User: A lysine flanked by two methionines stands out on this target, a bacterial lipoyl-binding domain-containing protein. An 89-residue minibinder is modelled against that patch.

The target is: MSEQIELQTSGNMWKVLVKVGDTVTQGQDLFIMEVMKMEVPHQAGISGTVVEVNVKEGEEGLDAGMIAIVIE

The starting binder is: SLNDIPMSERERQLVEDFFLFLARERPGAKRDFLGAKDPEDVLADFAMEFVRAYGVSRNDSSLLTIVLAMNVPLIIKEVAEYLREYGQQ

Predicted starting complex, target first:
Amino acid sequence: MSEQIELQTSGNMWKVLVKVGDTVTQGQDLFIMEVMKMEVPHQAGISGTVVEVNVKEGEEGLDAGMIAIVIE
Amino acid sequence: SLNDIPMSERERQLVEDFFLFLARERPGAKRDFLGAKDPEDVLADFAMEFVRAYGVSRNDSSLLTIVLAMNVPLIIKEVAEYLREYGQQ
Repeated sequence: MSEQIELQTSGNMWKVLVKVGDTVTQGQDLFIMEVMKMEVPHQAGISGTVVEVNVKEGEEGLDAGMIAIVIE
Repeated sequence: SLNDIPMSERERQLVEDFFLFLARERPGAKRDFLGAKDPEDVLADFAMEFVRAYGVSRNDSSLLTIVLAMNVPLIIKEVAEYLREYGQQ
């Protein structure tokens, strides 16, 4: 089973909380975006291992729909 | 119109509560928004004030923020119309 975590909206990447190889559990925060001065966390929908991280802390102007993290 | 934005029932309630907060409970919202050089920036400040004033949960804050951010031009228009009709100075 795998999950691709898409950005829900455009914004800036405030924090990235995981790296490739990490084991995550369902509901675990993966990264936090800054959107309209507000924090928008994104969580794992499944438990698994992080196999891709396509975002970096401090990255600006990210687009909605971009695949940020892949969990397998 | 807000009806043109696809929203869950919860998202719609949050947006409606936010508009009501601006019109009834945030002093100077009409003046600050209608006179704003950067209404998107003012909108962001308003959303943060609303979230703090009502103790809006982390999940609900994220829902509101996403709806606003994905629909900025329409939301700006609707807030302006709402404040013109119902807002205090």

How do they meet?

Expert: The target presents that lysine, K37, in a loop with M36, followed by a strand carrying M38, V40 and P41. The binder's third helix faces M36, K37 and M38, while its fourth runs along the strand and reaches the target's Q8, T9 and D29. Every structure and outcome here is computed, not measured. Each mutant is built on the current lead, the best design so far, and compared with it.

User: I'm curious whether the binder swap L43A leaves the target bound more firmly than the starting design does.

Expert: No, less firmly, by prediction. The binder's L43 rests against the target's M36, and alanine probably lacks the reach to cover that greasy side chain. The mutant has no reliable modelled placement, so its new contacts are unknown.

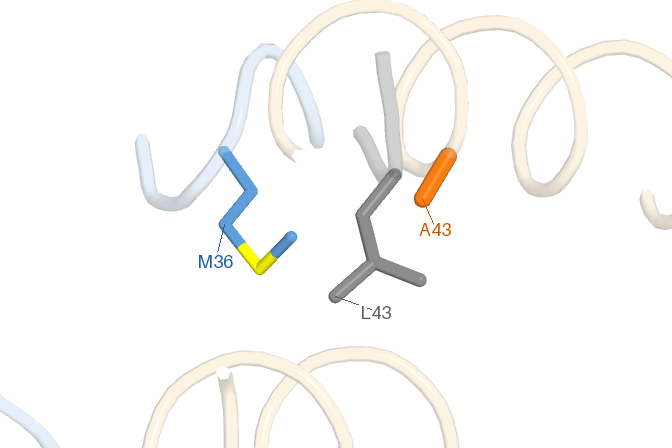
L43A beside the target's M36, with the old side chain gray, the new one orange and target residues blue. Only one of the repeated predictions is pictured each time, with dashes for its possible hydrogen bonds; the discussion ignores those that don't recur across predictions.

User: Would M48K hurt the binder's grip?

Expert: Yes, it is predicted to weaken binding. The binder's M48 lies against the target's K37 and M38, whereas the lysine mutant finds no convincing fit. Putting a positive charge beside another lysine and a nonpolar methionine is a plausible cause.

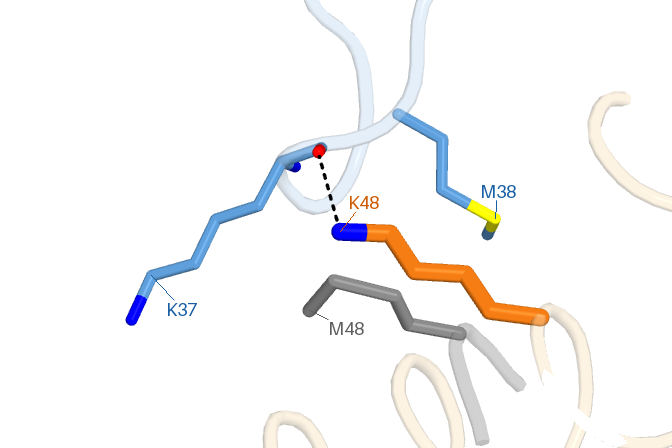
M48K with the target's K37 and M38.

User: Does R58K together with I66F outperform the current lead?

Expert: No, it is predicted to underperform badly. The binder's R58 forms a salt bridge with the target's D29 and leans on P41, while I66 nestles against the target's Q8 and V40. No trustworthy arrangement emerges for the mutant. Lysine's shorter reach or phenylalanine's bulk could be responsible, but the pair doesn't separate them.

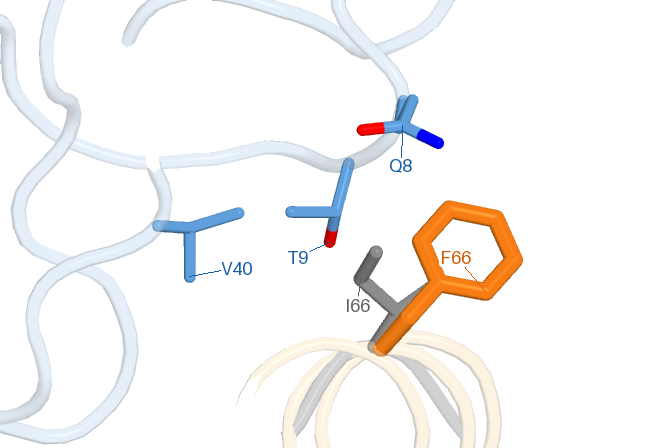
I66F near the target's Q8, T9 and V40, with the mutant laid onto the earlier design's pose.

User: Does E40R leave the target held more firmly?

Expert: Yes, more firmly in the prediction. In the binder's third helix, E40 only grazes the target's M36, but arginine settles against it. Its long hydrocarbon stem probably gives the methionine more cover. E40R joins the current lead.

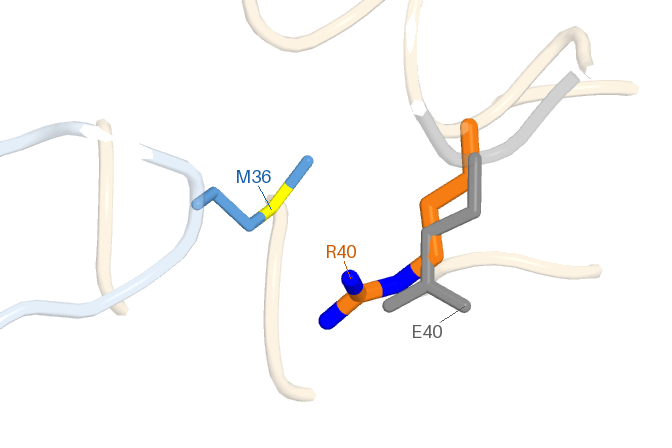
E40R next to the target's M36.

User: Would S62T with M70N hurt the grip?

Expert: No, the pair is expected to improve it, and both swaps are kept. The binder's M70 lay against the target's T9 and A64. Asparagine stays against T9 and hydrogen bonds to it and to the backbone of Q8, although the binder's I66 loses a contact with T9. Position 62 just brushes the target's E39, V40 and P41 with either side chain. The new bonds suit this polar loop and are the likelier explanation, but neither swap is tested alone.

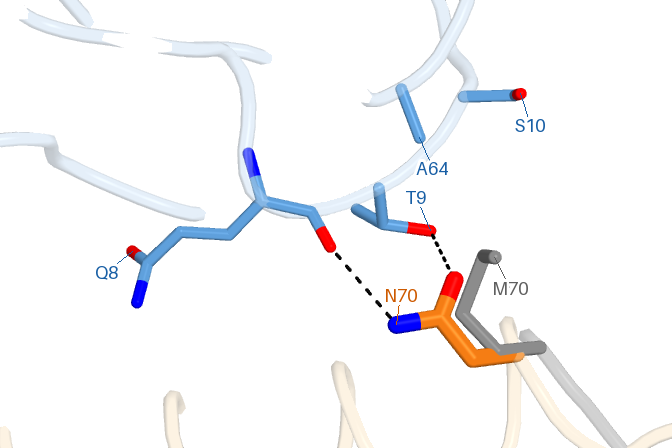
M70N among the target's Q8, T9, S10 and A64.

User: Does L43I outperform the current lead?

Expert: No, they are predicted to perform alike. Isoleucine meets the target's M36 as leucine does, suggesting that a nonpolar side chain of this size serves with either branching. The current lead keeps L43.

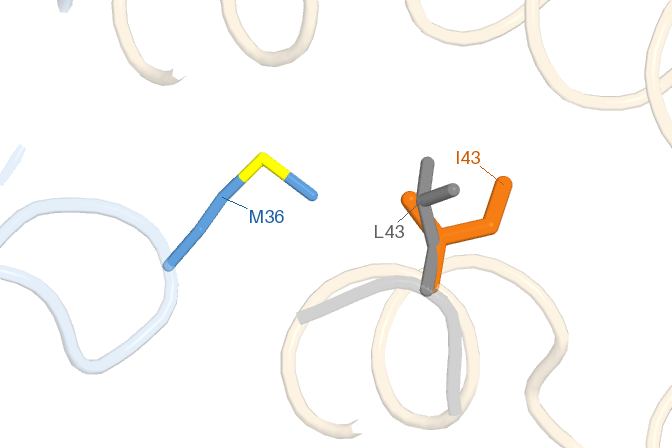
L43I against the target's M36.

User: I'd like to know whether A47I with S61D binds the target more firmly.

Expert: No, the computed binding is far weaker. The binder's A47 has no consistent target contact, and S61 only skims the target's M38. The mutant cannot be placed with confidence. Isoleucine branches close to the backbone and may fit the helix poorly, or aspartate may bring charge too near the methionine. Neither can be singled out.

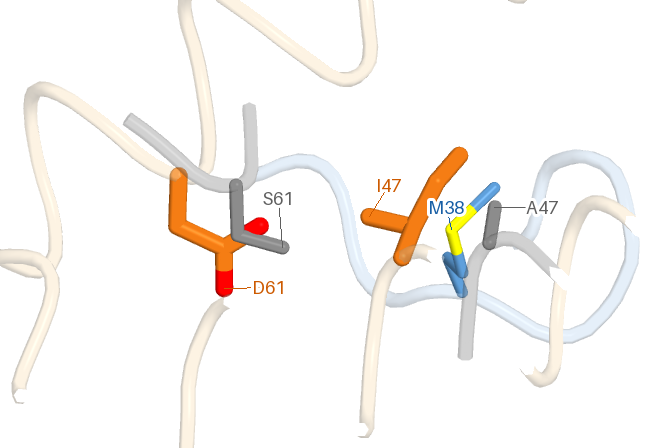
A47I and S61D around the target's M38.

User: Would V51Q hurt the grip?

Expert: Yes, the predicted weakening is large. The binder's V51 touches the target's M38, and so does glutamine, so the contacts alone don't explain it. One inference is that a longer, polar side chain is a poor partner for methionine, which offers little to replace the water an amide gives up.

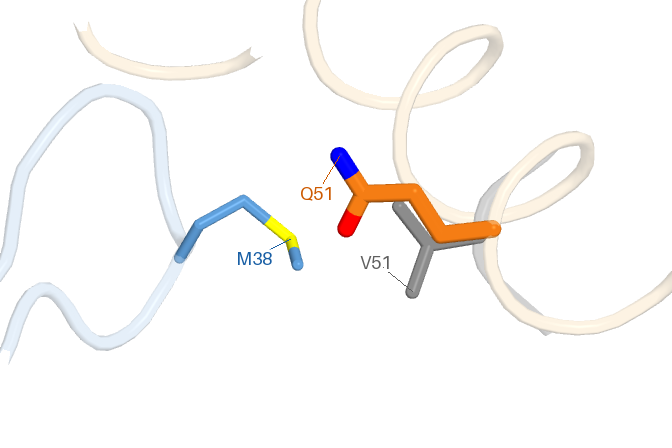
V51Q beside the target's M38.

User: Does R58H outperform the current lead?

Expert: No, it falls far behind in the prediction. Histidine still leans on the target's P41, but the salt bridge to D29 is gone. Shorter than arginine and mostly uncharged, it seems unable to serve that aspartate.

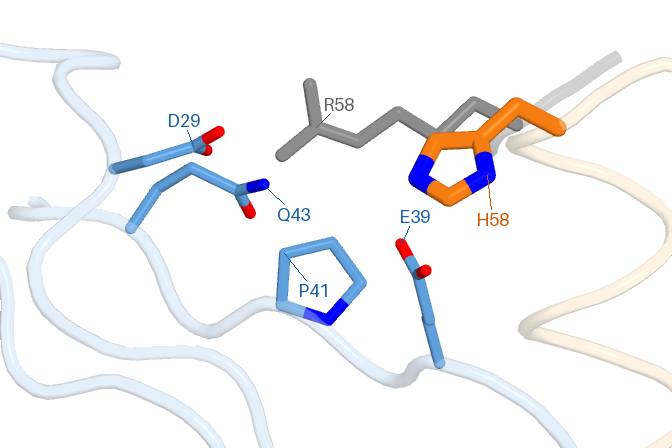
R58H with the target's D29, E39, P41 and Q43.

User: What about A47L alone: is the target bound more firmly?

Expert: Yes, the modelled binding is firmer. Where the binder's alanine made no lasting contact, leucine reaches the target's M38. It suits a helix and probably fills spare room beside the methionine. The current lead now carries E40R, A47L, S62T and M70N.

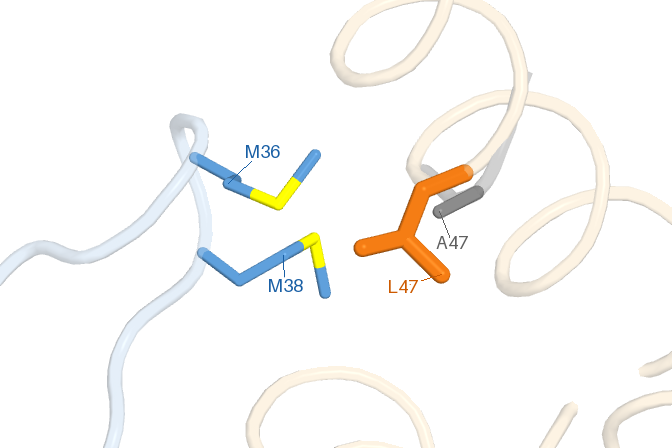
A47L near the target's M36 and M38.

User: Would D41F hurt the grip?

Expert: Yes, binding is expected to weaken. The binder's D41 forms a salt bridge with the target's K37, while phenylalanine finds no stable contact with the target. The swap appears to give up a charge pair for nothing in return.

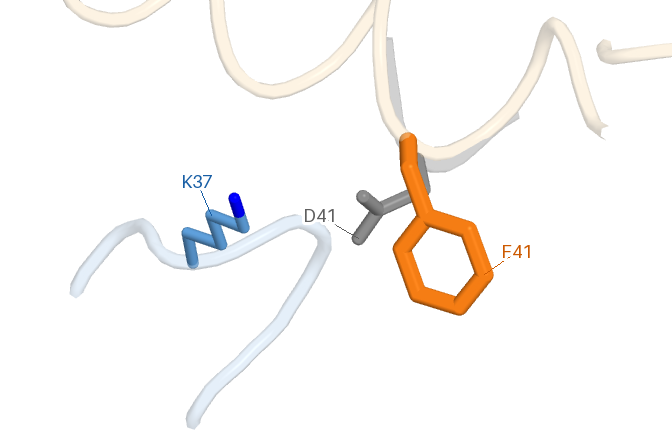
D41F near the target's K37.

User: Does L68T outperform the current lead?

Expert: No, it is predicted to underperform. In the current lead, the binder's L68 hardly meets the target's M36. Threonine does pack there, and the binder's M48 gains contact with M38. However, the binder's L47 shifts from M38 to M36, and D41 loses its salt bridge to K37. That rearrangement seems to cost more than the new contacts supply.

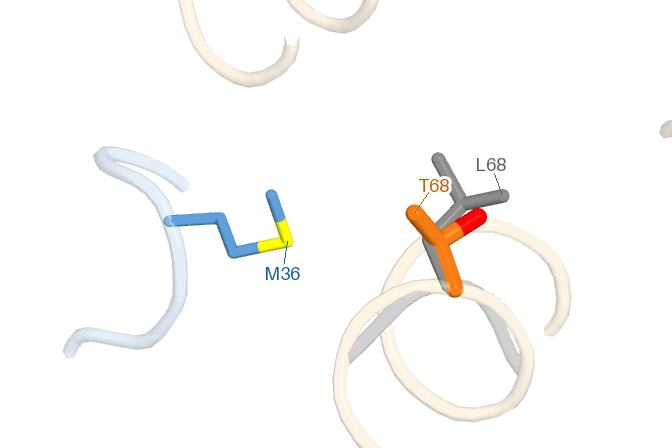
L68T beside the target's M36.

User: I'm curious whether L43H with A44S holds the target more firmly.

Expert: No, much less firmly, according to the prediction. Both positions keep their partners, 43 on the target's M36 and 44 on M36 and K37. The binder's M48 gains contact with K37 and its T62 with P41, but the D41 salt bridge disappears. Added polarity against methionine may be unfavorable, though the blame can't be divided between the swaps.

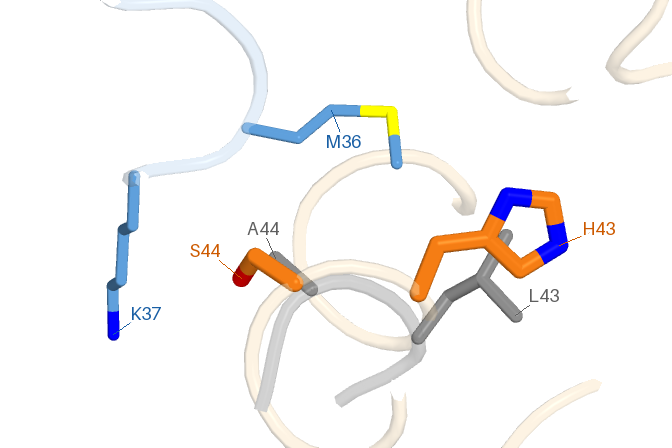
L43H and A44S with the target's M36 and K37.

User: Would R58H hurt the grip now that the binder has L47?

Expert: Yes, the predicted loss is again large. Histidine keeps the contact with the target's P41 and forfeits the salt bridge with D29. Better packing at the target's M38 apparently doesn't make that charge pair dispensable.

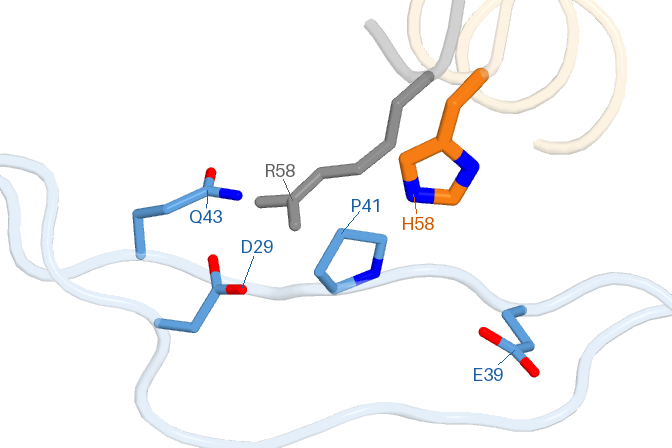
R58H amid the target's D29, E39, P41 and Q43.

User: Does R58Q with N70Q outperform the current lead?

Expert: No, it is predicted to do far worse. The binder's Q58 trades the D29 salt bridge and P41 contact for a hydrogen bond to the backbone of the target's E39. Q70 keeps the bond to the target's Q8 backbone but neither bonds to nor rests on T9, which the binder's I66 and A69 now touch. Losing the salt bridge fits the histidine results, but the longer amide at 70 may contribute too.

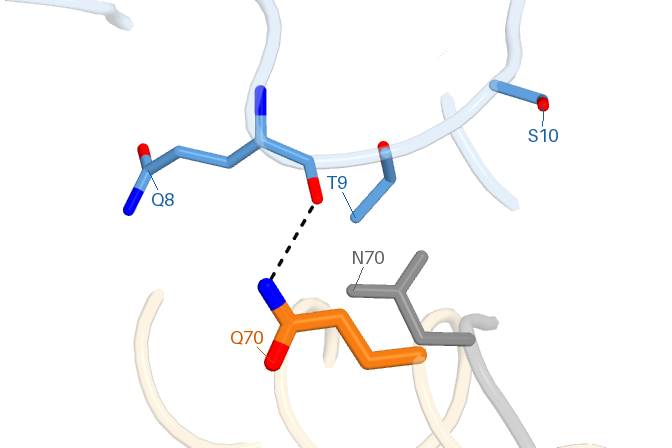
N70Q with the target's Q8, T9 and S10.

User: Does L47F leave the target bound more firmly?

Expert: No, far less firmly in the model. Phenylalanine still contacts the target's M38, but the binder's V51 loses M38, its I66 loses V40, and its D41 loses the salt bridge to K37. The rigid ring seems too large for the space leucine fills, disturbing both helices' contacts.

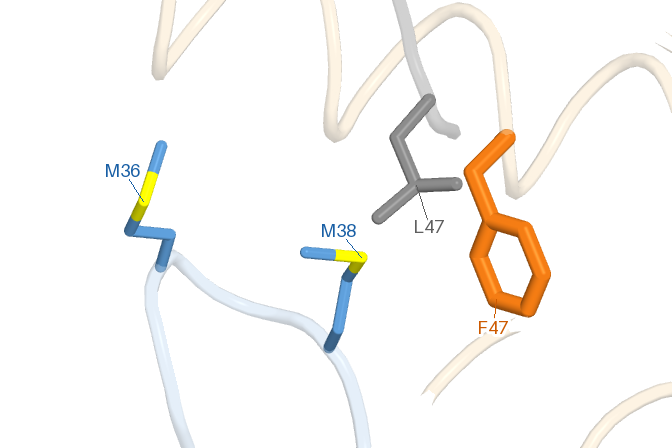
L47F by the target's M36 and M38.

User: Would D41Y with L43W hurt the grip?

Expert: Yes, a large weakening is predicted. Tyrosine gives up the salt bridge with the target's K37 and gains no steady partner. Tryptophan stays on the target's M36, but the binder's A69 loses touch with that methionine. The missing charge echoes D41F, and crowding by tryptophan may add to it, though their shares are unknown.

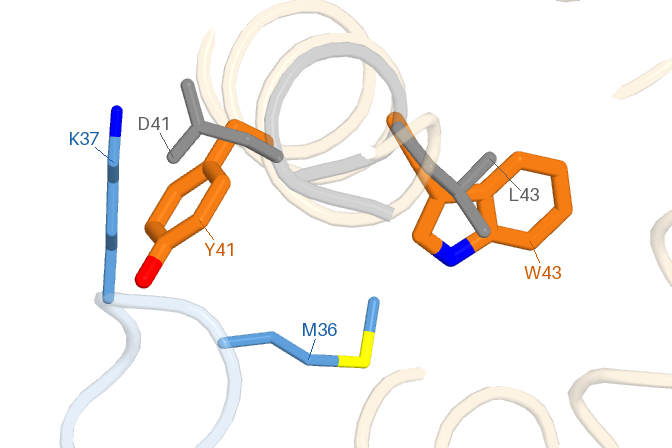
D41Y and L43W with the target's M36 and K37.

User: Does A44Y outperform the current lead?

Expert: No, its computed binding is much worse. Like alanine, tyrosine touches the target's M36 and K37, but the binder's D41 no longer pairs with K37. The helix probably lies so close to the loop here that a ring pushes those partners apart.

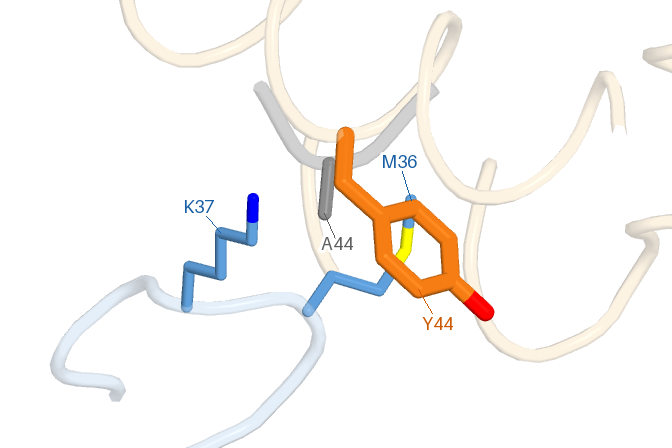
A44Y against the target's M36 and K37.

User: I'd like to know whether N70K leaves the target bound more firmly.

Expert: No, less firmly, as predicted from the modelled complex. Lysine still lies against the target's T9 but loses the hydrogen bonds to T9 and the Q8 backbone. Asparagine's short amide, which can both donate and accept such bonds, seems better matched to this loop.

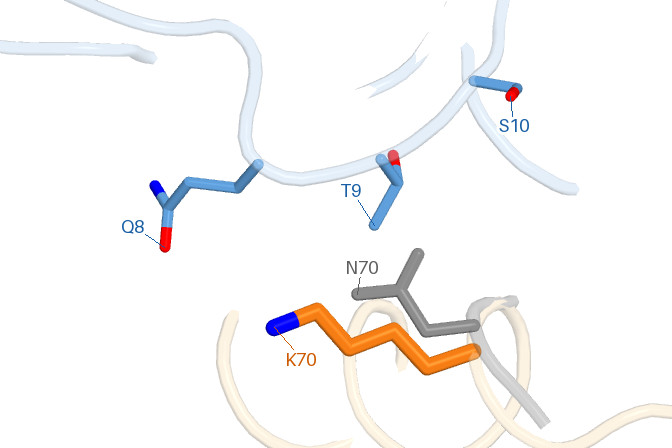
N70K near the target's Q8, T9 and S10.

User: Which design comes out best overall?

Expert: The one carrying E40R, A47L, S62T and M70N. It is predicted to bind far better than the start, with a confidently modelled interface, though whether it really binds is unknown.

Its sequence is: SLNDIPMSERERQLVEDFFLFLARERPGAKRDFLGAKDPRDVLADFLMEFVRAYGVSRNDSTLLTIVLANNVPLIIKEVAEYLREYGQQ

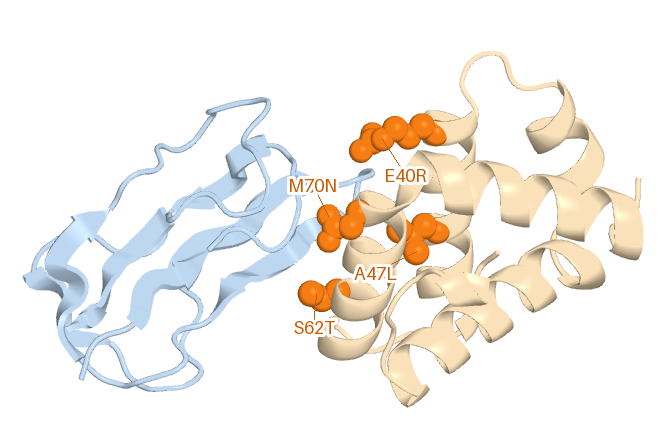
The whole final complex, with the target pale blue, the binder pale orange and side chains that differ from the start as orange spheres.

User: So what does this target want from a binder?

Expert: The predictions favor snug nonpolar cover for the target's M36 and M38. On the binder, that means leucine or isoleucine at 43, a small alanine at 44, leucine at 47 and valine at 51. The binder's T65, I66 and A69 extend that surface over the target's V35, V40, Q8 and both methionines, though none is varied alone. Arginine is preferred to glutamate at 40, although its M36 contact is not among the firm ones in the final model.

Around that patch, the predictions favor matched polar partners: the binder's D41 and D45 for the target's K37, R58 for D29, and N70 for T9 and the Q8 backbone. They disfavor aromatic rings at binder positions 41, 44 and 47, alanine at 43, lysine at 48 or 70, glutamine at 51, threonine at 68 and histidine at 58. Swaps that keep their own contact but break a salt bridge elsewhere also fare poorly in these models.